The target is protein BTH_I0359 from Burkholderia thailandensis: MQMIYNSPNYCVVEFPPQDGHHAMNSGGYEIVDKNAQREIFIDGELAARFREHVKQLIQAEPSLDEVDEFLGQFDSLMTQPVVLH

The starting binder is an antibody Fv: VH: QVQLVQSGAEVKKPGASVKVSCKAFGYTKKGYDDHWVRQAPGQGLEWVGWITPYELIIRYAQKFQGRVTMTRDTSISTAYMELSRLRSDDTAVYYCARSTKGYGYGMHSWGQGTMVTVSS VL: DIQMTQSPSSVSASVGDRVTIACQASQYIYNDLNWYQQRPGKAPQLLIYAASRLYSGVPSRFSGSGSGTDFTLTINSLQPEDFATYYCQQNYNGTATFGGGTKLEIK

Folding the sequences together gives this model.
């Protein structure tokens, strides 16, 4: 696993694809809303769509605010409290 | 500050499809959810589904799975809901509504509603 | 989908009365609960978000309380314009289901 984004408001951790049906596995992401103290793990089709949109977003050279607004699309799906150290 | 304006009333026969549009006017930050909510005559509110600005995330109420399609054209700030295989109990006013993080994702902006009548 | 049970289905009250409306979720939803007012022939309007936060421009006689599964909307000192239908709505786990509504009628 690797943290691929960290702002004051959000962070994203990438999880590599697992062994098995390799053609069907695309890995996953943990997306954290630090202010709401909530998170979501995404995989499968949603993770693949997320990856495609991130590639397009990065090409536009976004600000931190623009990346945070993009990640905010996941807030309505977040249900689990963040496990704080 | 955002104003939502919907397409006009529709009269359809059973088995047809209907597509309702919802155009947003005013400043809109990315990170909104656009919802569709319907209300049959004399009945309560029924959530149909929601979609994000880039179509990244789409969720439908279980009742509408397989019959509803939500899309967006972000270049003209317009959301669409298409309902297929219409039946008489789909007769309702269909609202678009927008939720944002600043209001706990409460639906703070509503369109005027679109009456869809399904009759033989 | 998360079911929202709202009670009572209707209530009669007089101007100046205090009214409470209950809403129960079929599972734990933290404070992901909103309240709406709908006047006849009009679109719904947001009153309360995040269980207890007052939406902009809403009079302070409206208040929301509760968390988890049990929620309450309270209207203190009813005014003539408060006679409407009220809905709770959850926005937990990517769904947005509504309660059945409570019609508040003038006595």
């Amino acid at each position: 696993m690797q943290m691929i984004y960290n702002s004051p408001n959000y962070c994203v951790v990438e999880f590599p694809p697992q062994d098995g049906h390799h053609a069907m596995n695309s890995g996953g992401y943990e997306i954290v809303d630090k202010n709401a103290q909530r998170e979501i793990f995404i995989d499968g089709e949603l993770a693949a769509r997320f990856r495609e949109h991130v590639k397009q977003l990065i090409q536009a050279e976004p600000s931190l605010d623009e990346v945070d607004e993009f990640l905010g699309q996941f807030d309505s799906l977040m249900t689990q409290p963040v496990v704080l150290h | 500050q955002v104003q939502l304006v919907q397409s006009g009333a529709e009269v359809k026969k059973p088995g047809a499809s209907v597509k309702v549009s919802c155009k947003a006017f005013g400043y809109t930050k990315k990170g909104y959810d656009d919802h569709w909510v319907r209300q049959a005559p004399g009945q309560g509110l029924e959530w149909v589904g929601w979609i994000t600005p880039y179509e990244l995330i789409i969720r439908y109420a279980q009742k509408f799975q397989g019959r509803v399609t939500m899309t967006r054209d972000t270049s003209i700030s317009t959301a669409y809901m298409e309902l297929s295989r219409l039946r008489s109990d789909d007769t309702a006013v269909y609202y678009c509504a927008r939720s944002t993080k600043g209001y706990g994702y409460g639906m703070h902006s509503w369109g005027q509603g679109t009456m869809v009548t399904v009759s033989s | 989908d998360i079911q929202m049970t709202q009670s009572p289905s209707s209530v009669s009250a007089s101007v100046g009365d205090r009214v409470t409306i209950a809403c129960q979720a079929s599972q734990y939803i933290y404070n992901d609960l909103n309240w709406y007012q709908q006047r006849p022939g009009k679109a719904p309007q947001l009153l309360i978000y995040a269980a207890s936060r007052l939406y902009s421009g809403v009079p302070s006689r409206f208040s929301g309380s509760g968390s988890g599964t049990d929620f309450t909307l309270t209207i203190n000192s009813l005014q003539p314009e408060d006679f409407a239908t009220y809905y709770c709505q959850q926005n937990y786990n990517g769904t947005a289901t509504f309660g059945g509504g409570t019609k508040l009628e003038i006595k």

The site is mostly helical. Phe70, Phe74 and Leu77 offer hydrophobic surface among Arg49, His53, Gln73, Ser76 and the acidic Glu69 and Asp75. Strands contribute Tyr10 and Arg38, and a loop contributes Thr79.

Binder residues are always marked heavy or light, and unmarked residues belong to the target. Numbering runs sequentially along each chain, without an antibody numbering scheme. Every structure and binding effect described here is computed, not measured.

## Trial 1

Are heavy Lys29 to Ser, heavy Lys30 to Thr and light Asp32 to Glu together deleterious to binding?

Result: Yes, they are predicted to be deleterious. Both new CDR-H1 residues hydrogen-bond to Glu69, and light Glu32 keeps the salt bridge to Arg38, but heavy Tyr105 loses its hydrogen bond to Asp75. Removing two positive charges near an acidic helix may cost more than the new bonds return.

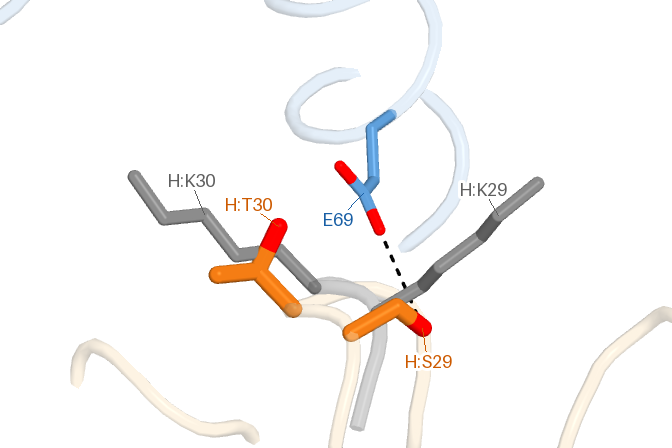
Heavy Lys29 to Ser and heavy Lys30 to Thr near Glu69, with old side chains gray, new ones orange and target residues blue. Only one of the repeated predictions is pictured each time, with dashes for its possible hydrogen bonds; the discussion ignores those that don't recur across predictions.

## Trial 2

Are heavy Thr28 to Lys, heavy Thr52 to Ser and heavy Pro53 to Arg tolerated without loss of affinity?

Result: Yes, and predicted affinity even improves greatly, so all three carry forward. In CDR-H2, heavy Pro53 only grazes Gln73, whereas arginine lies against Gln73 and Glu69 and hydrogen-bonds to the Glu69 backbone. Heavy Ser52 preserves the bond to Gln73, and heavy Lys28 makes no lasting contact. Heavy Leu56 also gains packing against Leu46 and Phe50. A long cation beside the acidic helix plausibly helps, though its share is not isolated.

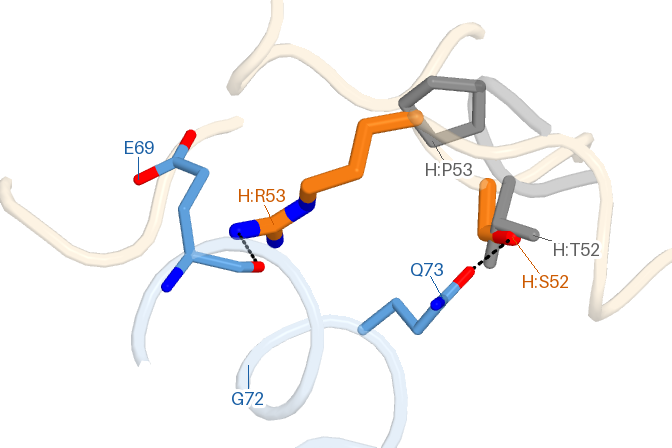
Heavy Pro53 to Arg and heavy Thr52 to Ser, with Glu69, Gly72 and Gln73.

## Trial 3

Is the variant with heavy Tyr54 to Lys and heavy Leu56 to Tyr a stronger binder than the best design so far?

Result: No, it is predicted to be far weaker. Heavy Tyr54 normally rests on Glu69, Phe70 and Gln73, while heavy Leu56 sits in a pocket lined by Leu46, Phe50, Phe70 and Phe74. Added charge and bulk may spoil this fit, but the variant cannot be placed reliably, so its contacts are unknown.

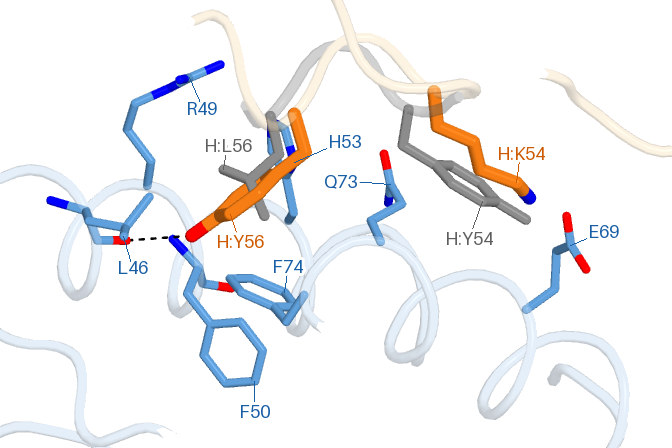
Heavy Tyr54 to Lys and heavy Leu56 to Tyr, with Leu46, Phe50, Glu69 and Phe74.

## Trial 4

Would heavy Arg53 to Asn with heavy Lys101 to Met tighten or loosen the grip on the target?

Result: Loosen it, according to the prediction. Asparagine gives up the arginine's contacts with Glu69 and Gln73. In CDR-H3, methionine leans on Gly72 and Gln73 but forfeits lysine's hydrogen bond to Tyr10 and salt bridges to Asp33 and Asp75. Neutral replacements probably suit this acidic surface less well.

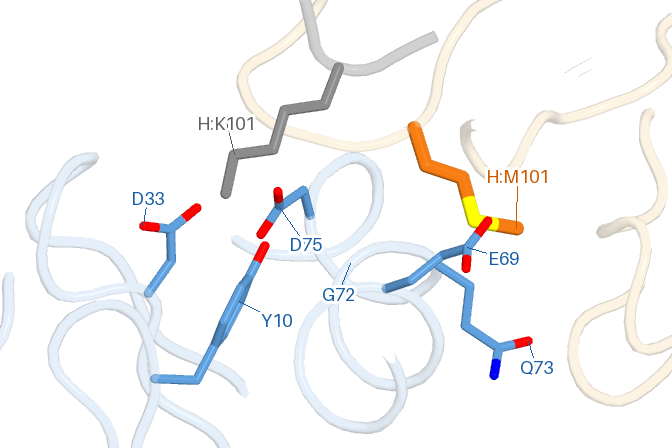
Heavy Lys101 to Met, with Tyr10, Asp33, Gly72, Gln73 and Asp75.

## Trial 5

Are light Asn91 to Glu and light Asn93 to Gly deleterious to binding?

Result: Yes, the pair is computed to be deleterious. In CDR-L3, light Gly93 retains the backbone hydrogen bond with Ser76 but has no side chain to rest against Thr79. Light Glu91, like the asparagine, only brushes Ser76, so its charge gains no evident partner.

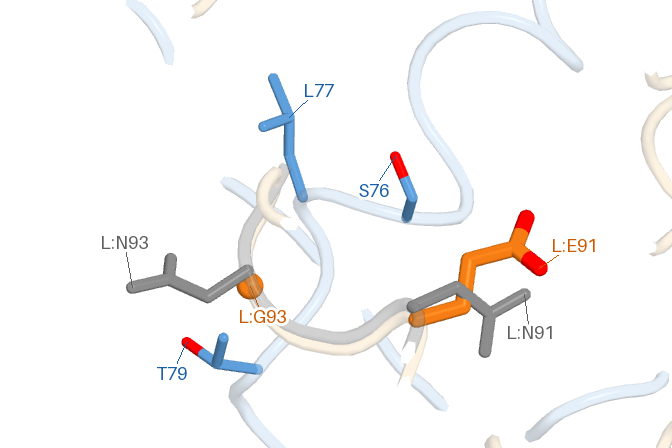
Light Asn91 to Glu and light Asn93 to Gly, with Ser76, Leu77 and Thr79.

## Trial 6

Are heavy Arg53 to Tyr, light Tyr30 to Asn and light Asn91 to Thr tolerated without loss of affinity?

Result: No, predicted affinity falls. Heavy Tyr53 does not take over the arginine's hold on Glu69 and Gln73. In CDR-L1, the small light Asn30 hardly reaches Arg38, against which the tyrosine packs. Light position 91 stays peripheral, making the other two mutations likelier causes.

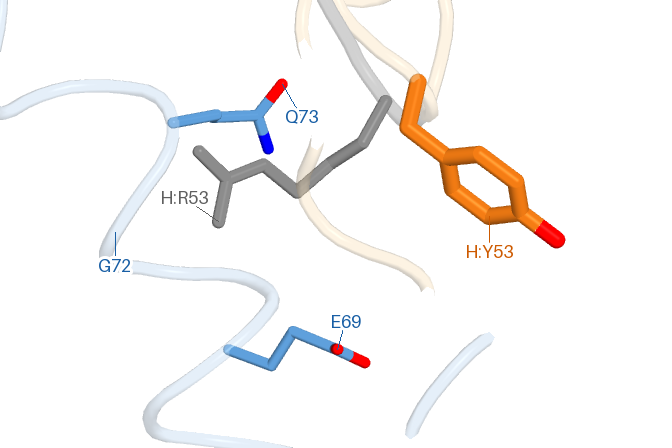
Heavy Arg53 to Tyr, with Glu69, Gly72 and Gln73.

## Trial 7

Do heavy Arg53 to Pro, heavy Tyr105 to Phe and light Asp32 to Tyr make a stronger binder than the best design so far?

Result: No, a far weaker one is predicted, and its pose shifts. Proline loses the Glu69 contacts. Phenylalanine lacks the hydroxyl with which heavy Tyr105 bonds to Asp75 and the Gly72 backbone. Light Tyr32 replaces the Arg38 salt bridge with glancing contacts, so polar links disappear from three loops at once.

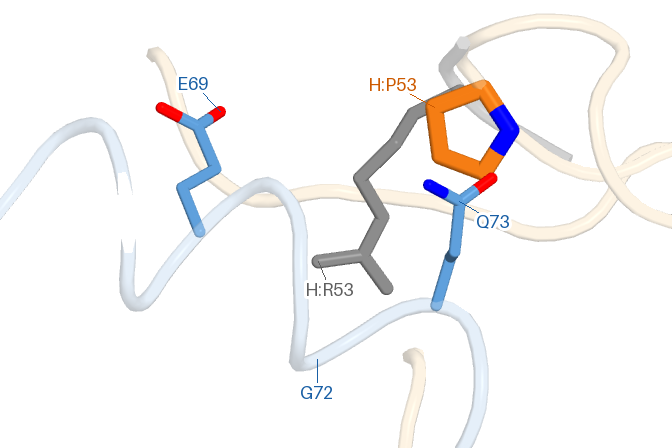
Heavy Arg53 to Pro, with Glu69, Gly72 and Gln73.

## Trial 8

Would heavy Ser52 to Gln with light Tyr92 to Met tighten or loosen the grip?

Result: The modelled grip loosens greatly. Heavy Gln52 bonds to the backbone of Gln73, while heavy Leu56 loses packing on Gln73 and heavy Ile57 on Leu77. A side chain longer than serine or threonine may unsettle the loop. Light Met92 still lies against Thr79 but loses tyrosine's hydrogen bond to its backbone.

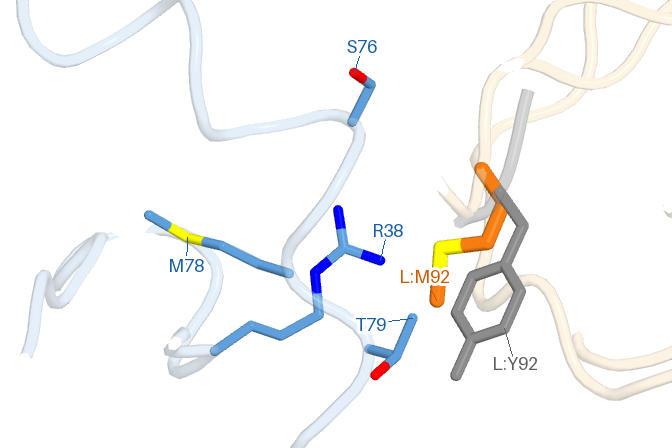
Light Tyr92 to Met, with Arg38, Ser76, Met78 and Thr79.

## Trial 9

Are heavy Arg53 to Pro, heavy Tyr105 to Phe and light Asp32 to Glu deleterious to binding?

Result: Yes, predicted binding suffers, though less than in trial 7. The heavy mutations again remove hydrogen bonds to Glu69, Gly72 and Asp75, but light Glu32 preserves the Arg38 salt bridge. The two variants differ only at light position 32, so glutamate is favored over tyrosine there, probably for its charge.

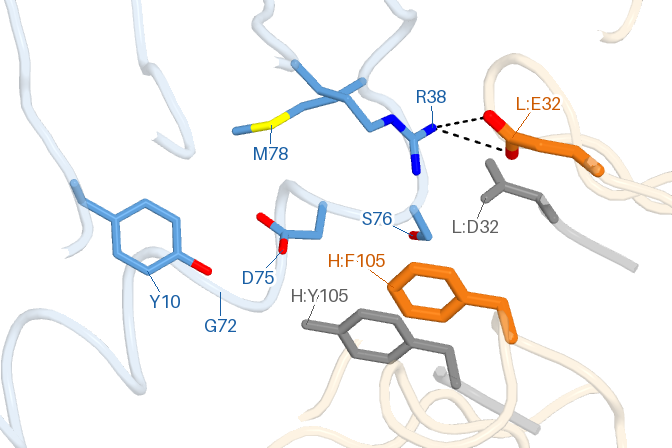
Heavy Tyr105 to Phe and light Asp32 to Glu, with Arg38, Gly72, Asp75 and Ser76.

## Trial 10

Are heavy Glu55 to Trp and heavy Lys101 to Ile tolerated without loss of affinity?

Result: No, a large loss is predicted. Heavy Glu55 bonds to Arg49 through its backbone, and heavy Lys101 engages Tyr10, Asp33 and Asp75 with an amine that isoleucine lacks. No dependable pose emerges for the variant, so contacts cannot apportion the loss.

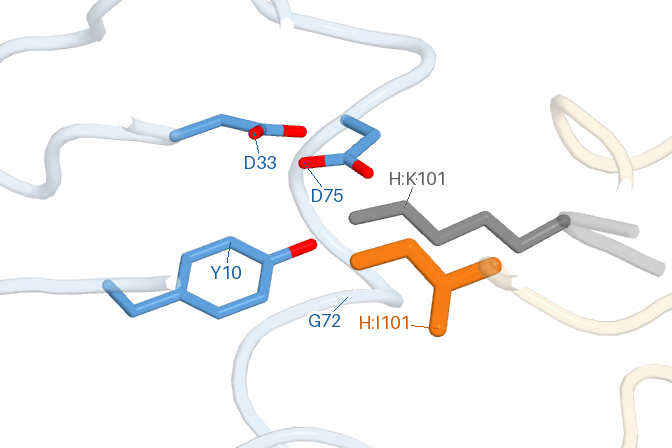
Heavy Lys101 to Ile, with Tyr10, Asp33, Gly72 and Asp75.

## Trial 11

Is the variant with heavy Tyr54 to Asp, heavy Ile57 to Trp and light Tyr92 to Met stronger than the best design so far?

Result: No, it is computed to be far weaker, and its placement is uncertain. Aspartate substitutes a negative charge for a ring beside Glu69 and Phe70. Tryptophan may be too large for isoleucine's seat on Phe74 and Leu77, and methionine has no hydroxyl to offer Thr79. Any of these could contribute.

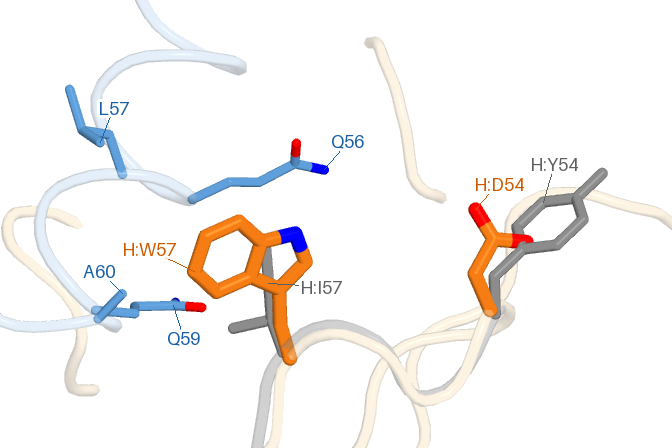
Heavy Ile57 to Trp and heavy Tyr54 to Asp, with Gln56, Leu57, Gln59 and Ala60, and the old binder laid onto the new pose.

## Trial 12

Would heavy Lys101 to Arg with heavy Gly102 to Gln tighten or loosen the grip?

Result: Tighten it, by prediction, and both mutations carry forward. Arginine keeps the hydrogen bond to Tyr10 but loses lysine's salt bridges to Asp33 and Asp75. Heavy position 102 has no stable contact before or after. The contacts do not explain this gain.

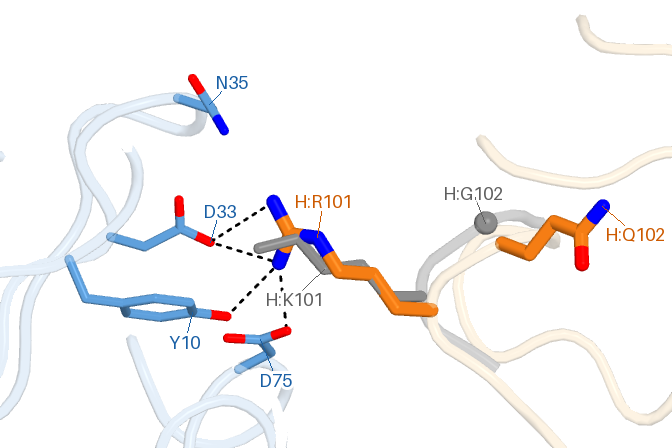
Heavy Lys101 to Arg and heavy Gly102 to Gln, with Tyr10, Asp33, Asn35 and Asp75.

## Trial 13

Are heavy Arg53 to Leu and heavy Arg101 to Asn deleterious to binding?

Result: Yes, severely so in the prediction. Leucine loses the hydrogen bond and salt bridge that heavy Arg53 now makes with Glu69, and the short asparagine loses the bond to Tyr10. Heavy Ser52 also lets go of Gln73. As in trial 4, neutralizing both positions appears costly.

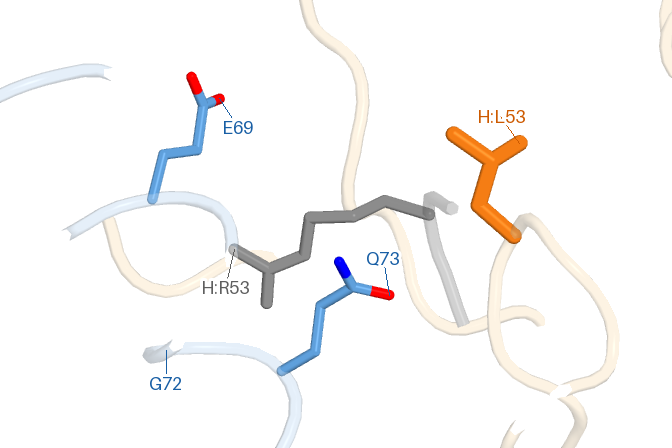
Heavy Arg53 to Leu, with Glu69, Gly72 and Gln73.

## Trial 14

Are heavy Gly104 to Lys, heavy Tyr105 to Gly and light Arg53 to Asn tolerated without loss of affinity?

Result: Yes, and predicted affinity even improves slightly, so all three carry forward. None of the new residues contacts the target consistently, and tyrosine's bonds to Gly72 and Asp75 vanish. However, heavy Arg101 gains a salt bridge to Glu69 and trades its Tyr10 hydrogen bond for packing, while heavy Leu56 regains contact with Leu46. These indirect changes may offset the loss.

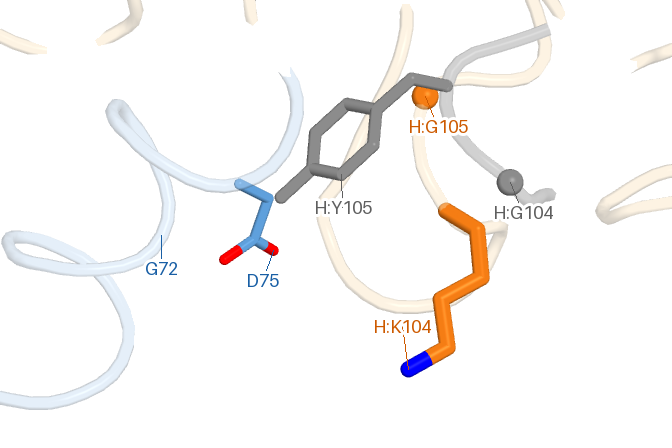
Heavy Tyr105 to Gly and heavy Gly104 to Lys, with Gly72 and Asp75.

## Trial 15

Do heavy Ile57 to Asn, heavy Arg59 to Val and light Tyr30 to Ile make a stronger binder than the best design so far?

Result: No, a weaker one is expected. Heavy Asn57 bonds to the Gln73 backbone and still meets Leu77, but loses isoleucine's packing on Phe74 and Gln73. Heavy Val59 gives up only a faint contact with Leu77, and light Ile30 stays against Arg38. Reduced hydrophobic cover is a plausible cause.

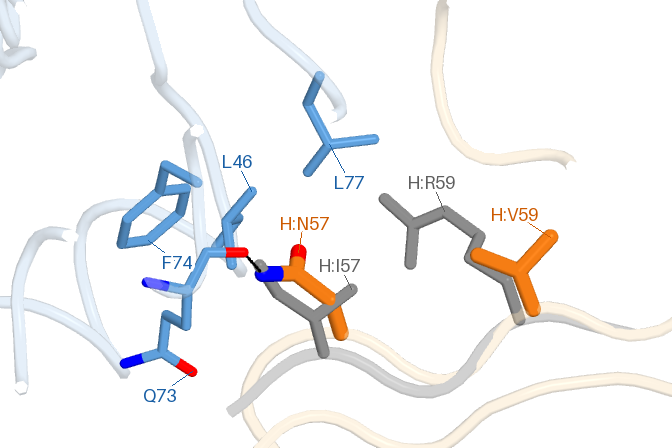
Heavy Ile57 to Asn and heavy Arg59 to Val, with Leu46, Gln73, Phe74 and Leu77.

## Trial 16

Would heavy Trp50 to Phe, heavy Leu56 to Trp and light Asn93 to His tighten or loosen the grip?

Result: The predicted grip loosens greatly. The smaller heavy Phe50 no longer reaches Leu77, although light His93 adds contacts there. Heavy Trp56 touches the same pocket residues as leucine but loses the backbone bond to Arg49. Its bulk may displace the loop, since heavy Ser52 and heavy Ile57 both lose packing on Gln73.

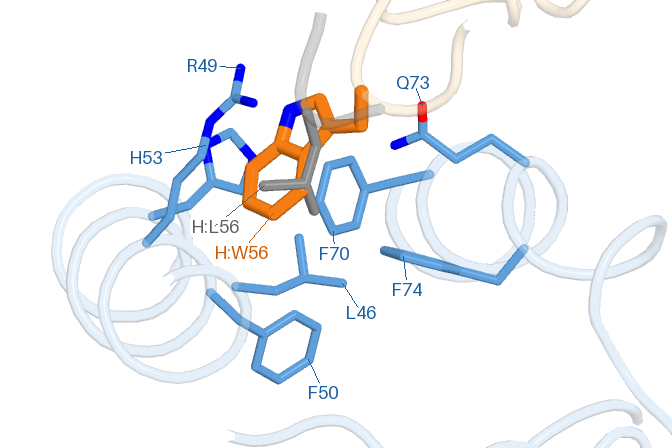
Heavy Leu56 to Trp, with Leu46, Arg49, Phe50, Phe70 and Phe74.

## Trial 17

Are heavy Arg101 to Lys and light Tyr30 to Arg deleterious to binding?

Result: Yes, they are predicted to be strongly deleterious. Lysine recovers its bonds to Tyr10, Asp33 and Asp75 but abandons arginine's contacts with Asp68 and Glu69. Light Arg30 bonds to the Met78 backbone yet puts a positive charge beside Arg38. Repulsion probably contributes, though neither mutation is tested alone.

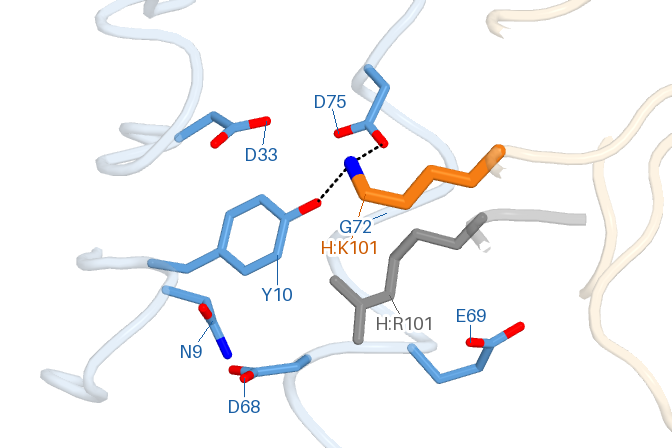
Heavy Arg101 to Lys, with Tyr10, Asp33, Asp68, Glu69 and Asp75.

## What the target wants

The best design overall comes from trial 14 and also carries the mutations of trials 2 and 12. It has a confidently modelled interface and is predicted to bind far better than the start.

Its sequence is: VH: QVQLVQSGAEVKKPGASVKVSCKAFGYKKKGYDDHWVRQAPGQGLEWVGWISRYELIIRYAQKFQGRVTMTRDTSISTAYMELSRLRSDDTAVYYCARSTRQYKGGMHSWGQGTMVTVSS VL: DIQMTQSPSSVSASVGDRVTIACQASQYIYNDLNWYQQRPGKAPQLLIYAASNLYSGVPSRFSGSGSGTDFTLTINSLQPEDFATYYCQQNYNGTATFGGGTKLEIK

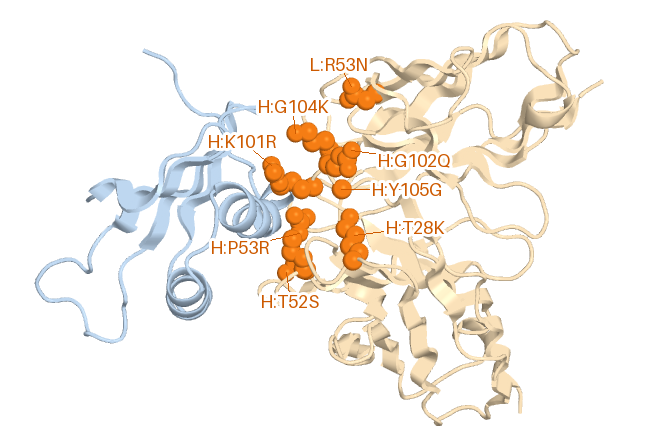
The final complex, with the target pale blue, the binder pale orange and side chains that differ from the start as orange spheres.

The predictions favor an interface centered on CDR-H2, although grouped mutations make most single-position preferences inferences. Heavy Leu56 fills the hydrophobic pocket, heavy Ile57 and heavy Trp50 cover Leu77, and heavy Tyr54 lies on Phe70. A small hydroxyl side chain at heavy position 52 suits Gln73, and arginines at heavy positions 53 and 101 pair with Glu69.

On the light chain, they favor an acid at position 32 and an uncharged packing residue at position 30, both facing Arg38. Light Tyr92 and light Asn93 rest on Thr79, while the CDR-L3 backbone bonds to Ser76.

The predictions disfavor aromatic bulk at heavy position 56, charge at heavy position 54, neutral residues at heavy positions 53 and 101, and a positive charge beside Arg38.